# Editing a minibinder against a cyanobacterial YbjN domain protein

The target is a YbjN domain-containing protein from Cyanophyceae, and the sequence used may represent just one domain of it.

Target sequence: MLLKATESVLKKQEWQFYDLGNATLRIDINGETANWIVIVKCVDEYQQFVAYSVCSNKPLVEKYTVIQEFLTRANFGLKFGNFEFDLRDGEIRFKTSIQFAGEVQPELMIEQCLLINIMTMDQYLPGILQVMFTDISPAAAIAHIEDSEIDTLSSEI

The site is largely helical, with neighboring loops, and faces a 67-residue helical minibinder.

Starting binder: SYPDLVREVAEAVERVMRRSGSTSSAASRKAFRAAFRAANRYLRRDPSITFQEFGTVLSDTRDSLRQ

The predicted pose of the binder on its target:
Amino acid sequence: MLLKATESVLKKQEWQFYDLGNATLRIDINGETANWIVIVKCVDEYQQFVAYSVCSNKPLVEKYTVIQEFLTRANFGLKFGNFEFDLRDGEIRFKTSIQFAGEVQPELMIEQCLLINIMTMDQYLPGILQVMFTDISPAAAIAHIEDSEIDTLSSEI
Amino acid sequence: SYPDLVREVAEAVERVMRRSGSTSSAASRKAFRAAFRAANRYLRRDPSITFQEFGTVLSDTRDSLRQ
């Protein structure tokens, strides 16, 4: 059962989580720049696992175009998962998902799916917030994020 | 290749830990973030890296930094 496997992973890694019912879990994340939540949905009938890191901020409507450009640039380089932007209310989230095919022990794949999800949001969230709240161009913000070895050295100032 | 990915990640971790001079909790978190960024950047250059390989290098690095 995917829900039980997910709870086992979260307990082993000592992550704080809450059961929201309907095979949905919430995980609270303390990131480098900001905090956010992860919503996990386990669909046992179809053997599907979906995780969403949800940004706690929504852009003002006048920032939608630059946010769209930033997320488009981010997504193009990502192999596992993608950002989604809900144009109805401004929600920004990062999705990773797995279609299982009857795996006996899904725990490793669930853990890796969550880890990639959380760390990708942690990496890109500073850029999202900069584009949302400052006049930085999306291209500049992406360059800071994706040239991380160079950015890591300079951001320590 | 997977060995090259492992090497790239290890170099990123070593660089951060050398600058800190110690294995503090904060240094470990910074090192893991550097590891993730290095792995992600390597992934753009090498399409052969699988989900399991990417995930494994990350979880092994996290576990190593926890001691």

On the target, the site includes nonpolar Phe80, Leu115, Ile116 and Met119, polar Gln13, Gln112 and Gln123, basic Lys79, and acidic Glu32, Glu111, Asp122 and Glu146. All structures here are modelled, and their effects on binding are computed rather than measured. Each trial makes one edit to the baseline, meaning the best binder design so far.

## Trial 1: K30A

Problem: Binder Lys30, in helix 2, has no lasting contact with the target. What happens when it shrinks to alanine?

Solution: The prediction is about level, and the baseline stands. Ala30 makes no lasting contact either, which probably explains the tolerance. Elsewhere, binder Arg19 loses its salt bridge to target Glu156 at no evident cost.

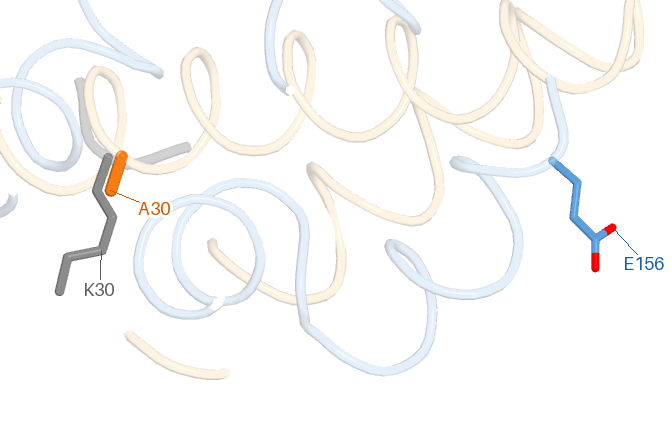
K30A is shown with target Glu156, with the old side chain in gray, the new one in orange and the target in blue. Each close-up shows one of several predicted models, with close polar atoms joined by dashes; the discussion ignores those that don't recur across predictions.

## Trial 2: T56L

Problem: Binder Thr56, in helix 3, hydrogen-bonds to target Gln112. How does leucine compare?

Solution: It comes out behind in the prediction, so threonine stays. Leu56 only grazes Gln112, and its side chain cannot hydrogen-bond. That loss seems to outweigh new packing between binder Phe51 and target Met109.

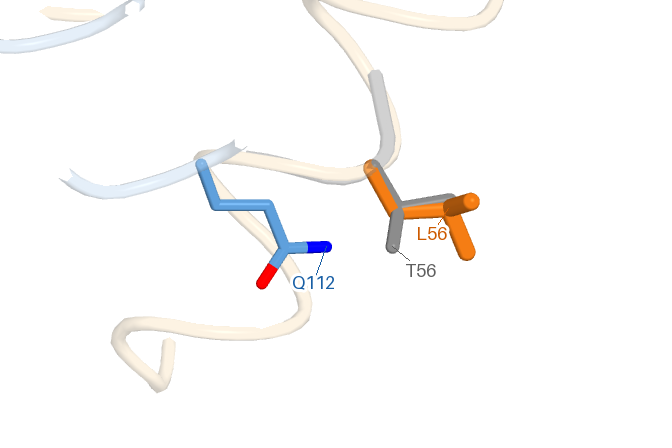
T56L is shown beside target Gln112.

## Trial 3: S20A

Problem: Binder Ser20, in helix 1, does not consistently reach the target. Does removing its hydroxyl to give alanine matter?

Solution: The model finds little difference, and the edit is set aside. Ala20 also stays out of the interface. The bridge from binder Arg19 to target Glu156 disappears again, suggesting that it contributes little.

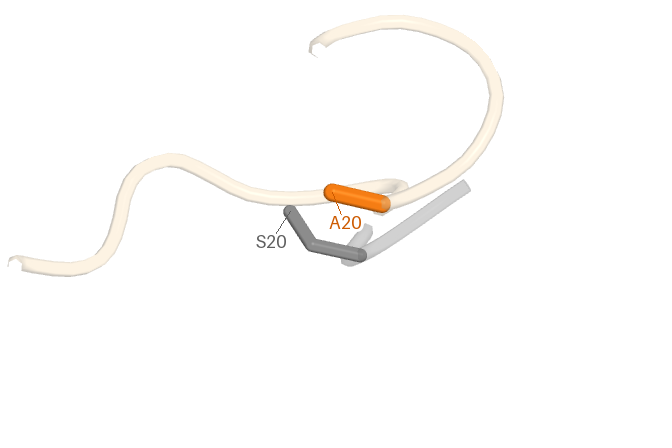
S20A is shown with no target residue near enough to draw.

## Trial 4: S59V

Problem: Binder Ser59, in helix 3, lightly brushes target Gln112 and Leu115. What does valine do here?

Solution: The design comes out ahead in the prediction and becomes the baseline. Val59 rests against target Glu111, and its extra carbon bulk plausibly fills space that serine leaves open. The gain comes even though binder Arg19 and Arg41 lose their salt bridges to target Glu156 and Glu149, respectively.

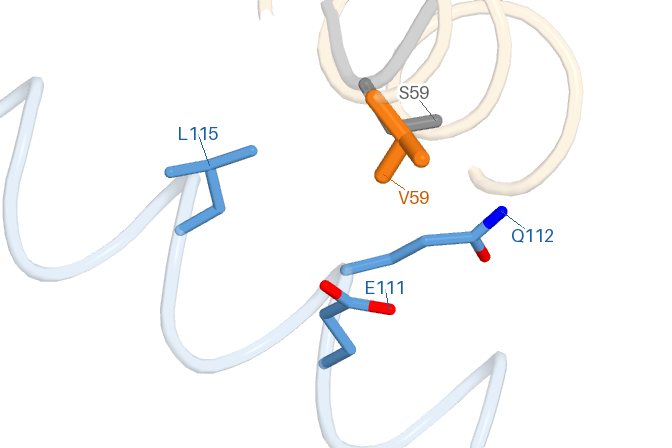
S59V is shown with target Glu111, Gln112 and Leu115.

## Trial 5: R44E

Problem: Binder Arg44, in helix 2, hydrogen-bonds to target Tyr124 and forms salt bridges with target Glu146 and Glu149. What follows from a switch to glutamate?

Solution: Binding is less likely, by the model, and arginine stays. Glu44 holds no stable contact, probably because it is shorter and cannot pair with acids. Binder Arg41 regains its bridge to Glu149, while binder Asn40 loses its hydrogen bond to target Gln123.

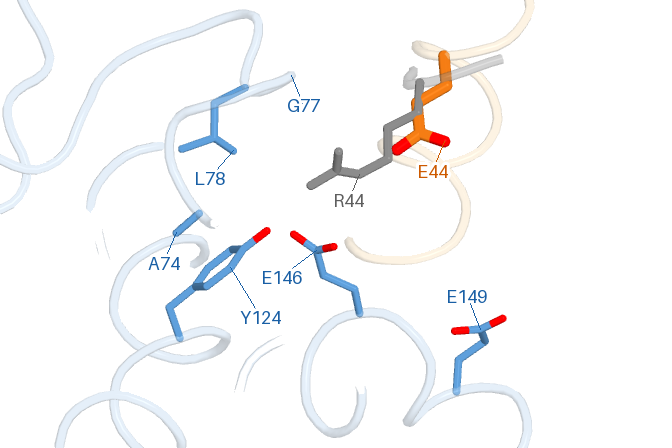
R44E is shown with target residues including Tyr124, Glu146 and Glu149.

## Trial 6: Q52H

Problem: Binder Gln52, in helix 3, skims target Met109 and Gln112. How does histidine fare?

Solution: The prediction is roughly a tie, so the baseline is unchanged. His52 makes similarly faint contact with target Leu108 and Gln112. Neither side chain appears engaged enough for the swap to matter.

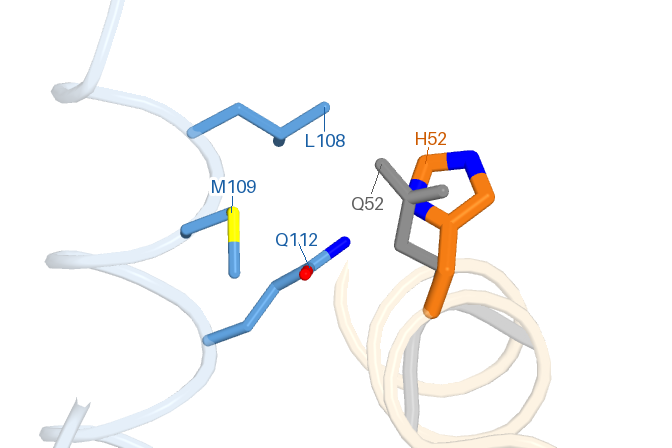
Q52H is shown with target Leu108, Met109 and Gln112.

## Trial 7: F36W

Problem: Binder Phe36, in helix 2, lies against target Met119, Thr120 and Gln123. What is the effect of tryptophan's larger ring system?

Solution: The edit falls behind in the prediction and is dropped. Trp36 keeps those partners, reaches target Ile116 and hydrogen-bonds to Gln123, while binder Arg37 stops packing against Gln123. The added contacts do not explain the result, though the larger side chain may crowd its neighbors.

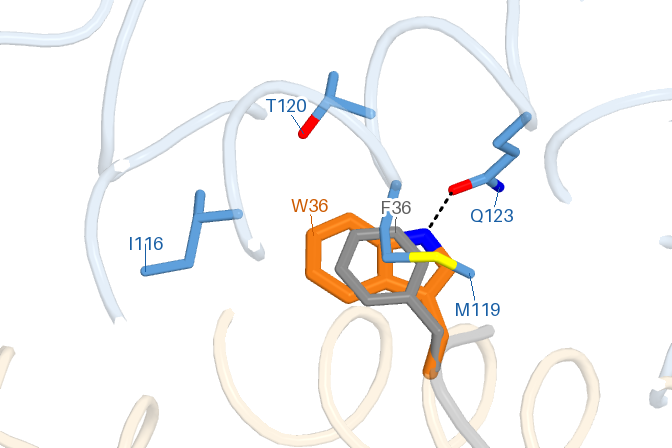
F36W is shown with target Ile116, Met119, Thr120 and Gln123.

## Trial 8: L43F

Problem: Binder Leu43, in helix 2, nestles against target Lys79 and Phe80. How does the design respond to phenylalanine?

Solution: It is far less likely to bind, by the model, and leucine remains. Phe43 still meets Lys79 but no longer packs against Phe80. Both side chains are nonpolar, so shape is the likely cause: a flat, rigid ring may not fit where branched leucine does.

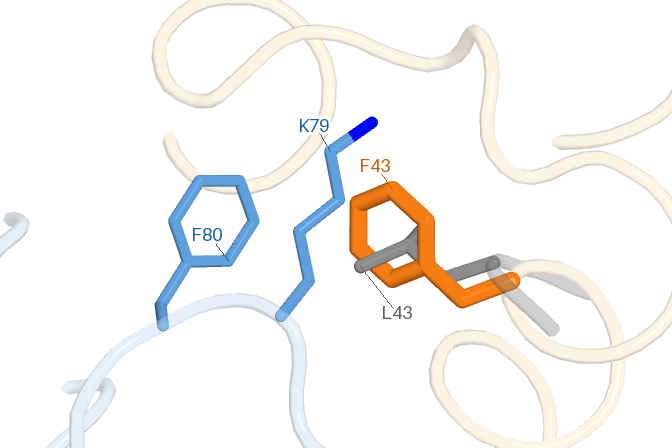
L43F is shown beside target Lys79 and Phe80.

## Trial 9: R62E

Problem: Binder Arg62, in helix 3, hydrogen-bonds to target Gln13 and forms a salt bridge with target Glu111. What happens with glutamate in its place?

Solution: The design comes out far behind in the prediction and is discarded. Glu62 still bonds to Gln13 but puts negative charge near Glu111, probably turning attraction into repulsion. Binder Asp63 also ends up near Glu111, and binder Arg66 loses its bond to Gln13. A new bridge from Asp63 to target Lys12 and packing of binder Val59 against target Leu108 do not compensate.

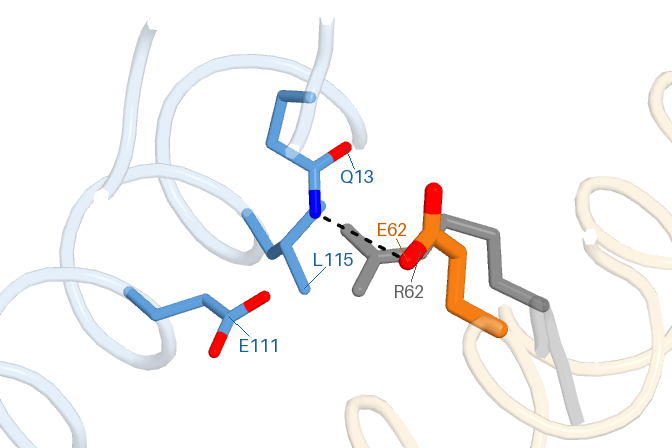
R62E is shown with target Gln13, Glu111 and Leu115.

## Trial 10: R33E

Problem: Binder Arg33, in helix 2, lies along target Glu32 and forms salt bridges with it and target Asp122. How does glutamate compare here?

Solution: By the model, binding becomes much less likely, so Arg33 is retained. Glu33 sits close to the same acids, which presumably now repel it. Binder Arg37 also loses its packing against target Gln123.

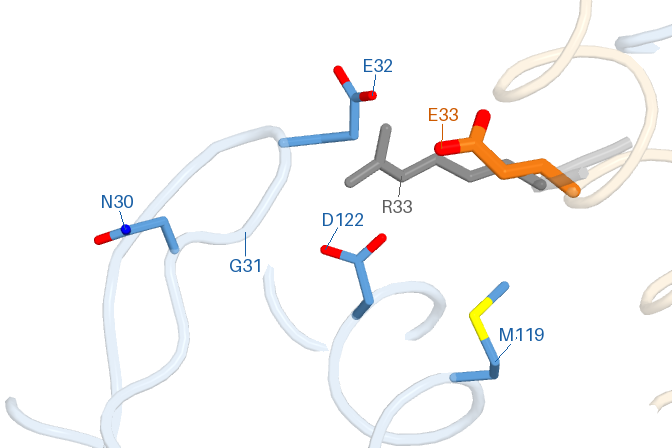
R33E is shown with target residues including Glu32, Met119 and Asp122.

## Trial 11: R37M

Problem: Binder Arg37, in helix 2, leans on target Gln123 and hydrogen-bonds to the backbone of target Ile145. What does long, uncharged methionine change?

Solution: It trails the baseline in the prediction and is not kept. Met37 only brushes target Gln123, Ile145 and Ser148. Without arginine's hydrogen-bond donors, the side chain probably has little to anchor it.

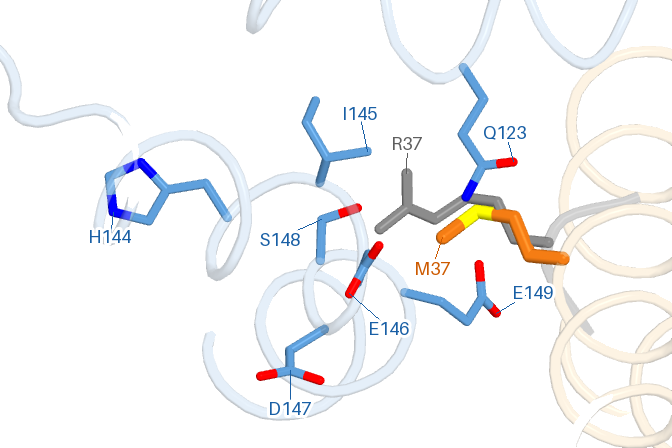
R37M is shown with target residues including Gln123, Ile145 and Ser148.

## Trial 12: R37L

Problem: Binder Arg37, with the same contacts to target Gln123 and Ile145, now becomes leucine. Where does this design land?

Solution: It lands far behind in the prediction, and arginine stays. Leu37 packs against target Gln123 and Glu149 but lacks the backbone bond. Together, the variants suggest that nonpolar contact cannot replace arginine's polar tip. The contacts do not explain why leucine costs more than methionine.

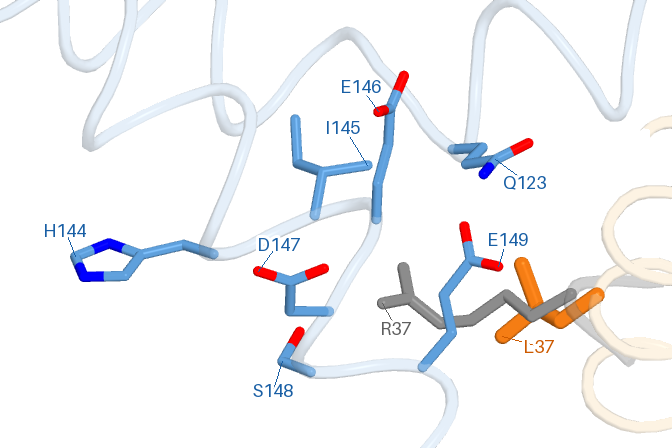
R37L is shown with target residues including Gln123, Ile145 and Glu149.

## Trial 13: F51Q

Problem: Binder Phe51, in helix 3, sits against target Phe80, Gln112, Cys113 and Ile116. What happens when polar glutamine replaces it?

Solution: The design is about as likely to bind, by the model, and the baseline keeps phenylalanine. Gln51 packs only against Phe80. The contacts leave this tolerance unexplained, a reminder that a well-connected residue need not be essential.

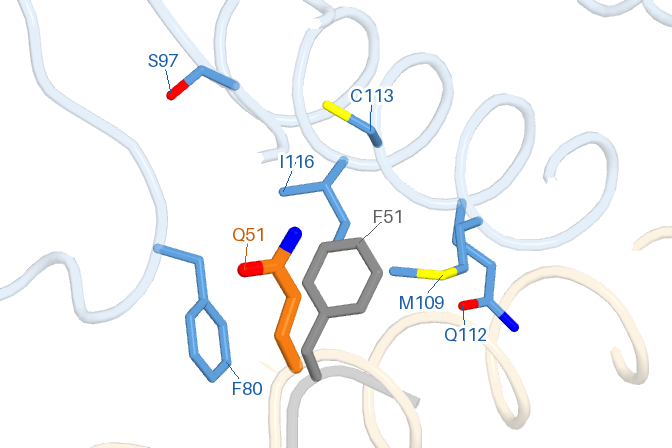
F51Q is shown with target residues including Phe80, Gln112, Cys113 and Ile116.

## Trial 14: R41F

Problem: Binder Arg41, in helix 2, hydrogen-bonds to target Ser148 and rests against it and target Glu149. How does phenylalanine fare?

Solution: It comes out behind in the prediction, so the edit is dropped. Phe41 gives up those contacts and just grazes target Glu146. This polar, acidic stretch probably suits a flexible, positive side chain better than a nonpolar ring.

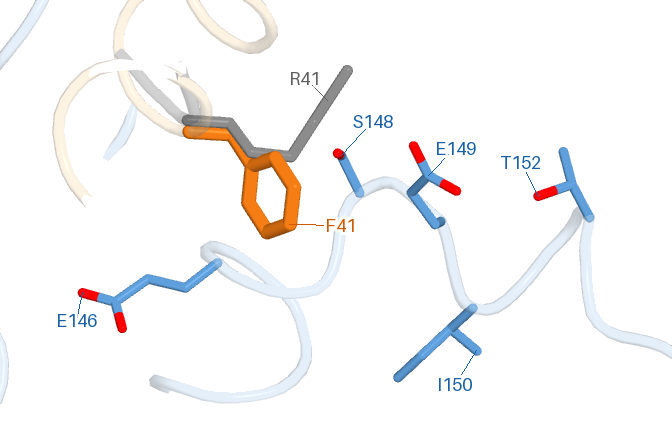
R41F is shown with target residues including Glu146, Ser148 and Glu149.

## Trial 15: R44N

Problem: Binder Arg44 reaches from helix 2 to target Tyr124, Glu146 and Glu149. What is the effect of neutral, polar asparagine?

Solution: The model makes binding less likely, and the baseline holds. Asn44 has only slight contact with target Gly77, although binder Phe51 picks up target Met109. Since both asparagine and glutamate fall behind, losing arginine's reach and positive charge is a better explanation than repulsion alone.

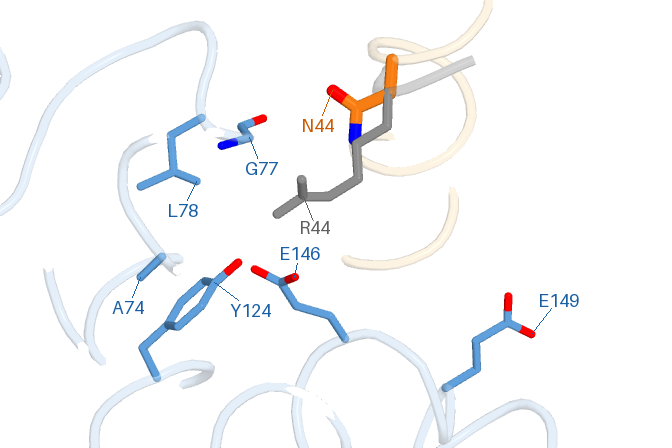
R44N is shown with target residues including Gly77, Tyr124, Glu146 and Glu149.

## Trial 16: F54I

Problem: Binder Phe54, in helix 3, presses against target Phe80 and Ile116. What does isoleucine do in this position?

Solution: The design drops far behind in the prediction, so phenylalanine stays. Ile54 keeps contact with Phe80 but loses Ile116. The shorter side chain probably cannot span this nonpolar patch as the ring does.

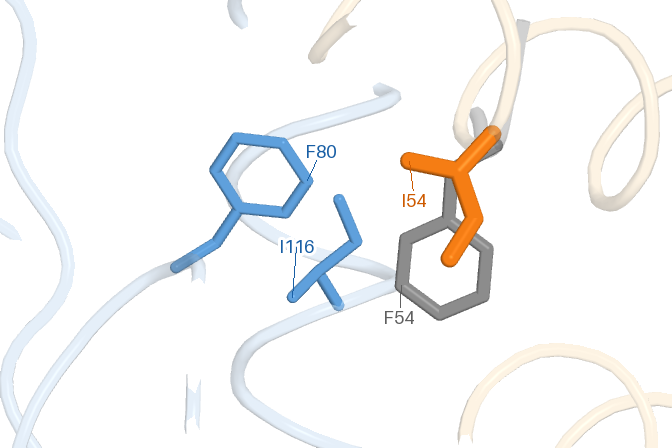
F54I is shown beside target Phe80 and Ile116.

## Trial 17: N40M

Problem: Binder Asn40, in helix 2, hydrogen-bonds to target Gln123. What follows when it becomes methionine?

Solution: The design is more likely to bind, by the model, and N40M joins S59V in the baseline. Met40 loses the hydrogen bond and only lightly touches target Leu78 and Gln123, while binder Phe51 gains packing against target Met109. These contacts do not clearly explain the gain, though methionine may be easier than asparagine to shield from water.

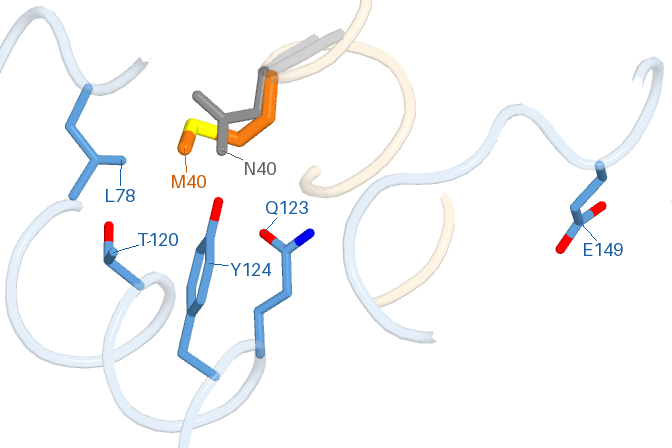
N40M is shown with target residues including Leu78, Gln123 and Tyr124.

## Trial 18: R62T

Problem: Binder Arg62, in helix 3, still bonds to target Gln13 and pairs with target Glu111. How does small, neutral threonine compare?

Solution: It comes out behind in the prediction and is not carried forward. Thr62 merely skims target Gln13 and Leu115. Binder Arg66 loses its bond to Gln13, and binder Arg33 loses its bridge to target Glu32. New packing, of Arg33 against target Met119 and binder Val59 against target Leu108 and Gln112, does not offset this. Losing the Glu111 bridge probably hurts both variants at position 62, with repulsion adding to glutamate's larger penalty.

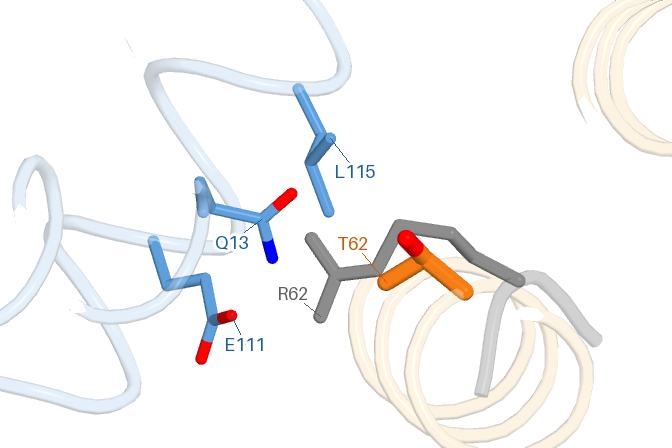
R62T is shown with target Gln13, Glu111 and Leu115.

## The resulting design: S59V+N40M

The best design overall carries S59V+N40M. It comes out far ahead of the start in the prediction, and its interface is modelled with confidence.

Final binder: SYPDLVREVAEAVERVMRRSGSTSSAASRKAFRAAFRAAMRYLRRDPSITFQEFGTVLVDTRDSLRQ

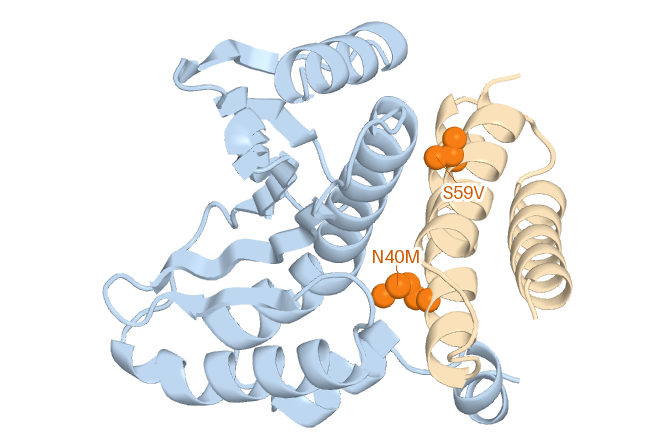
The whole final complex is shown with the target in pale blue, the binder in pale orange and the S59V+N40M side chains as orange spheres.

## What this target wants from a binder

The predictions favor a closely fitted nonpolar center on binder helices 2 and 3. Binder Leu43 meets target Lys79 and Phe80, binder Phe54 spans target Phe80 and Ile116, and binder Phe36 covers target Met119, Thr120 and Gln123. The model also prefers valine to serine at binder position 59, and methionine to asparagine at 40.

Around that center, the predictions favor long, positive side chains. Binder Arg33 pairs with target Glu32 and Asp122, and binder Arg62 with target Glu111. Arginine is also preferred at binder positions 37, 41 and 44, near target Gln123, Ser148 and Glu146, although their polar bonds vary between models and only packing remains in the final one. Binder Thr56 supplies a hydrogen bond to target Gln112.

The edits tried at binder positions 20, 30, 51 and 52 make little predicted difference. The predictions argue against placing acids opposite the target's acids, trading the interface arginines or Thr56 for side chains that lose their polar contacts, and assuming that one nonpolar shape can stand in for another at binder positions 36, 43 and 54.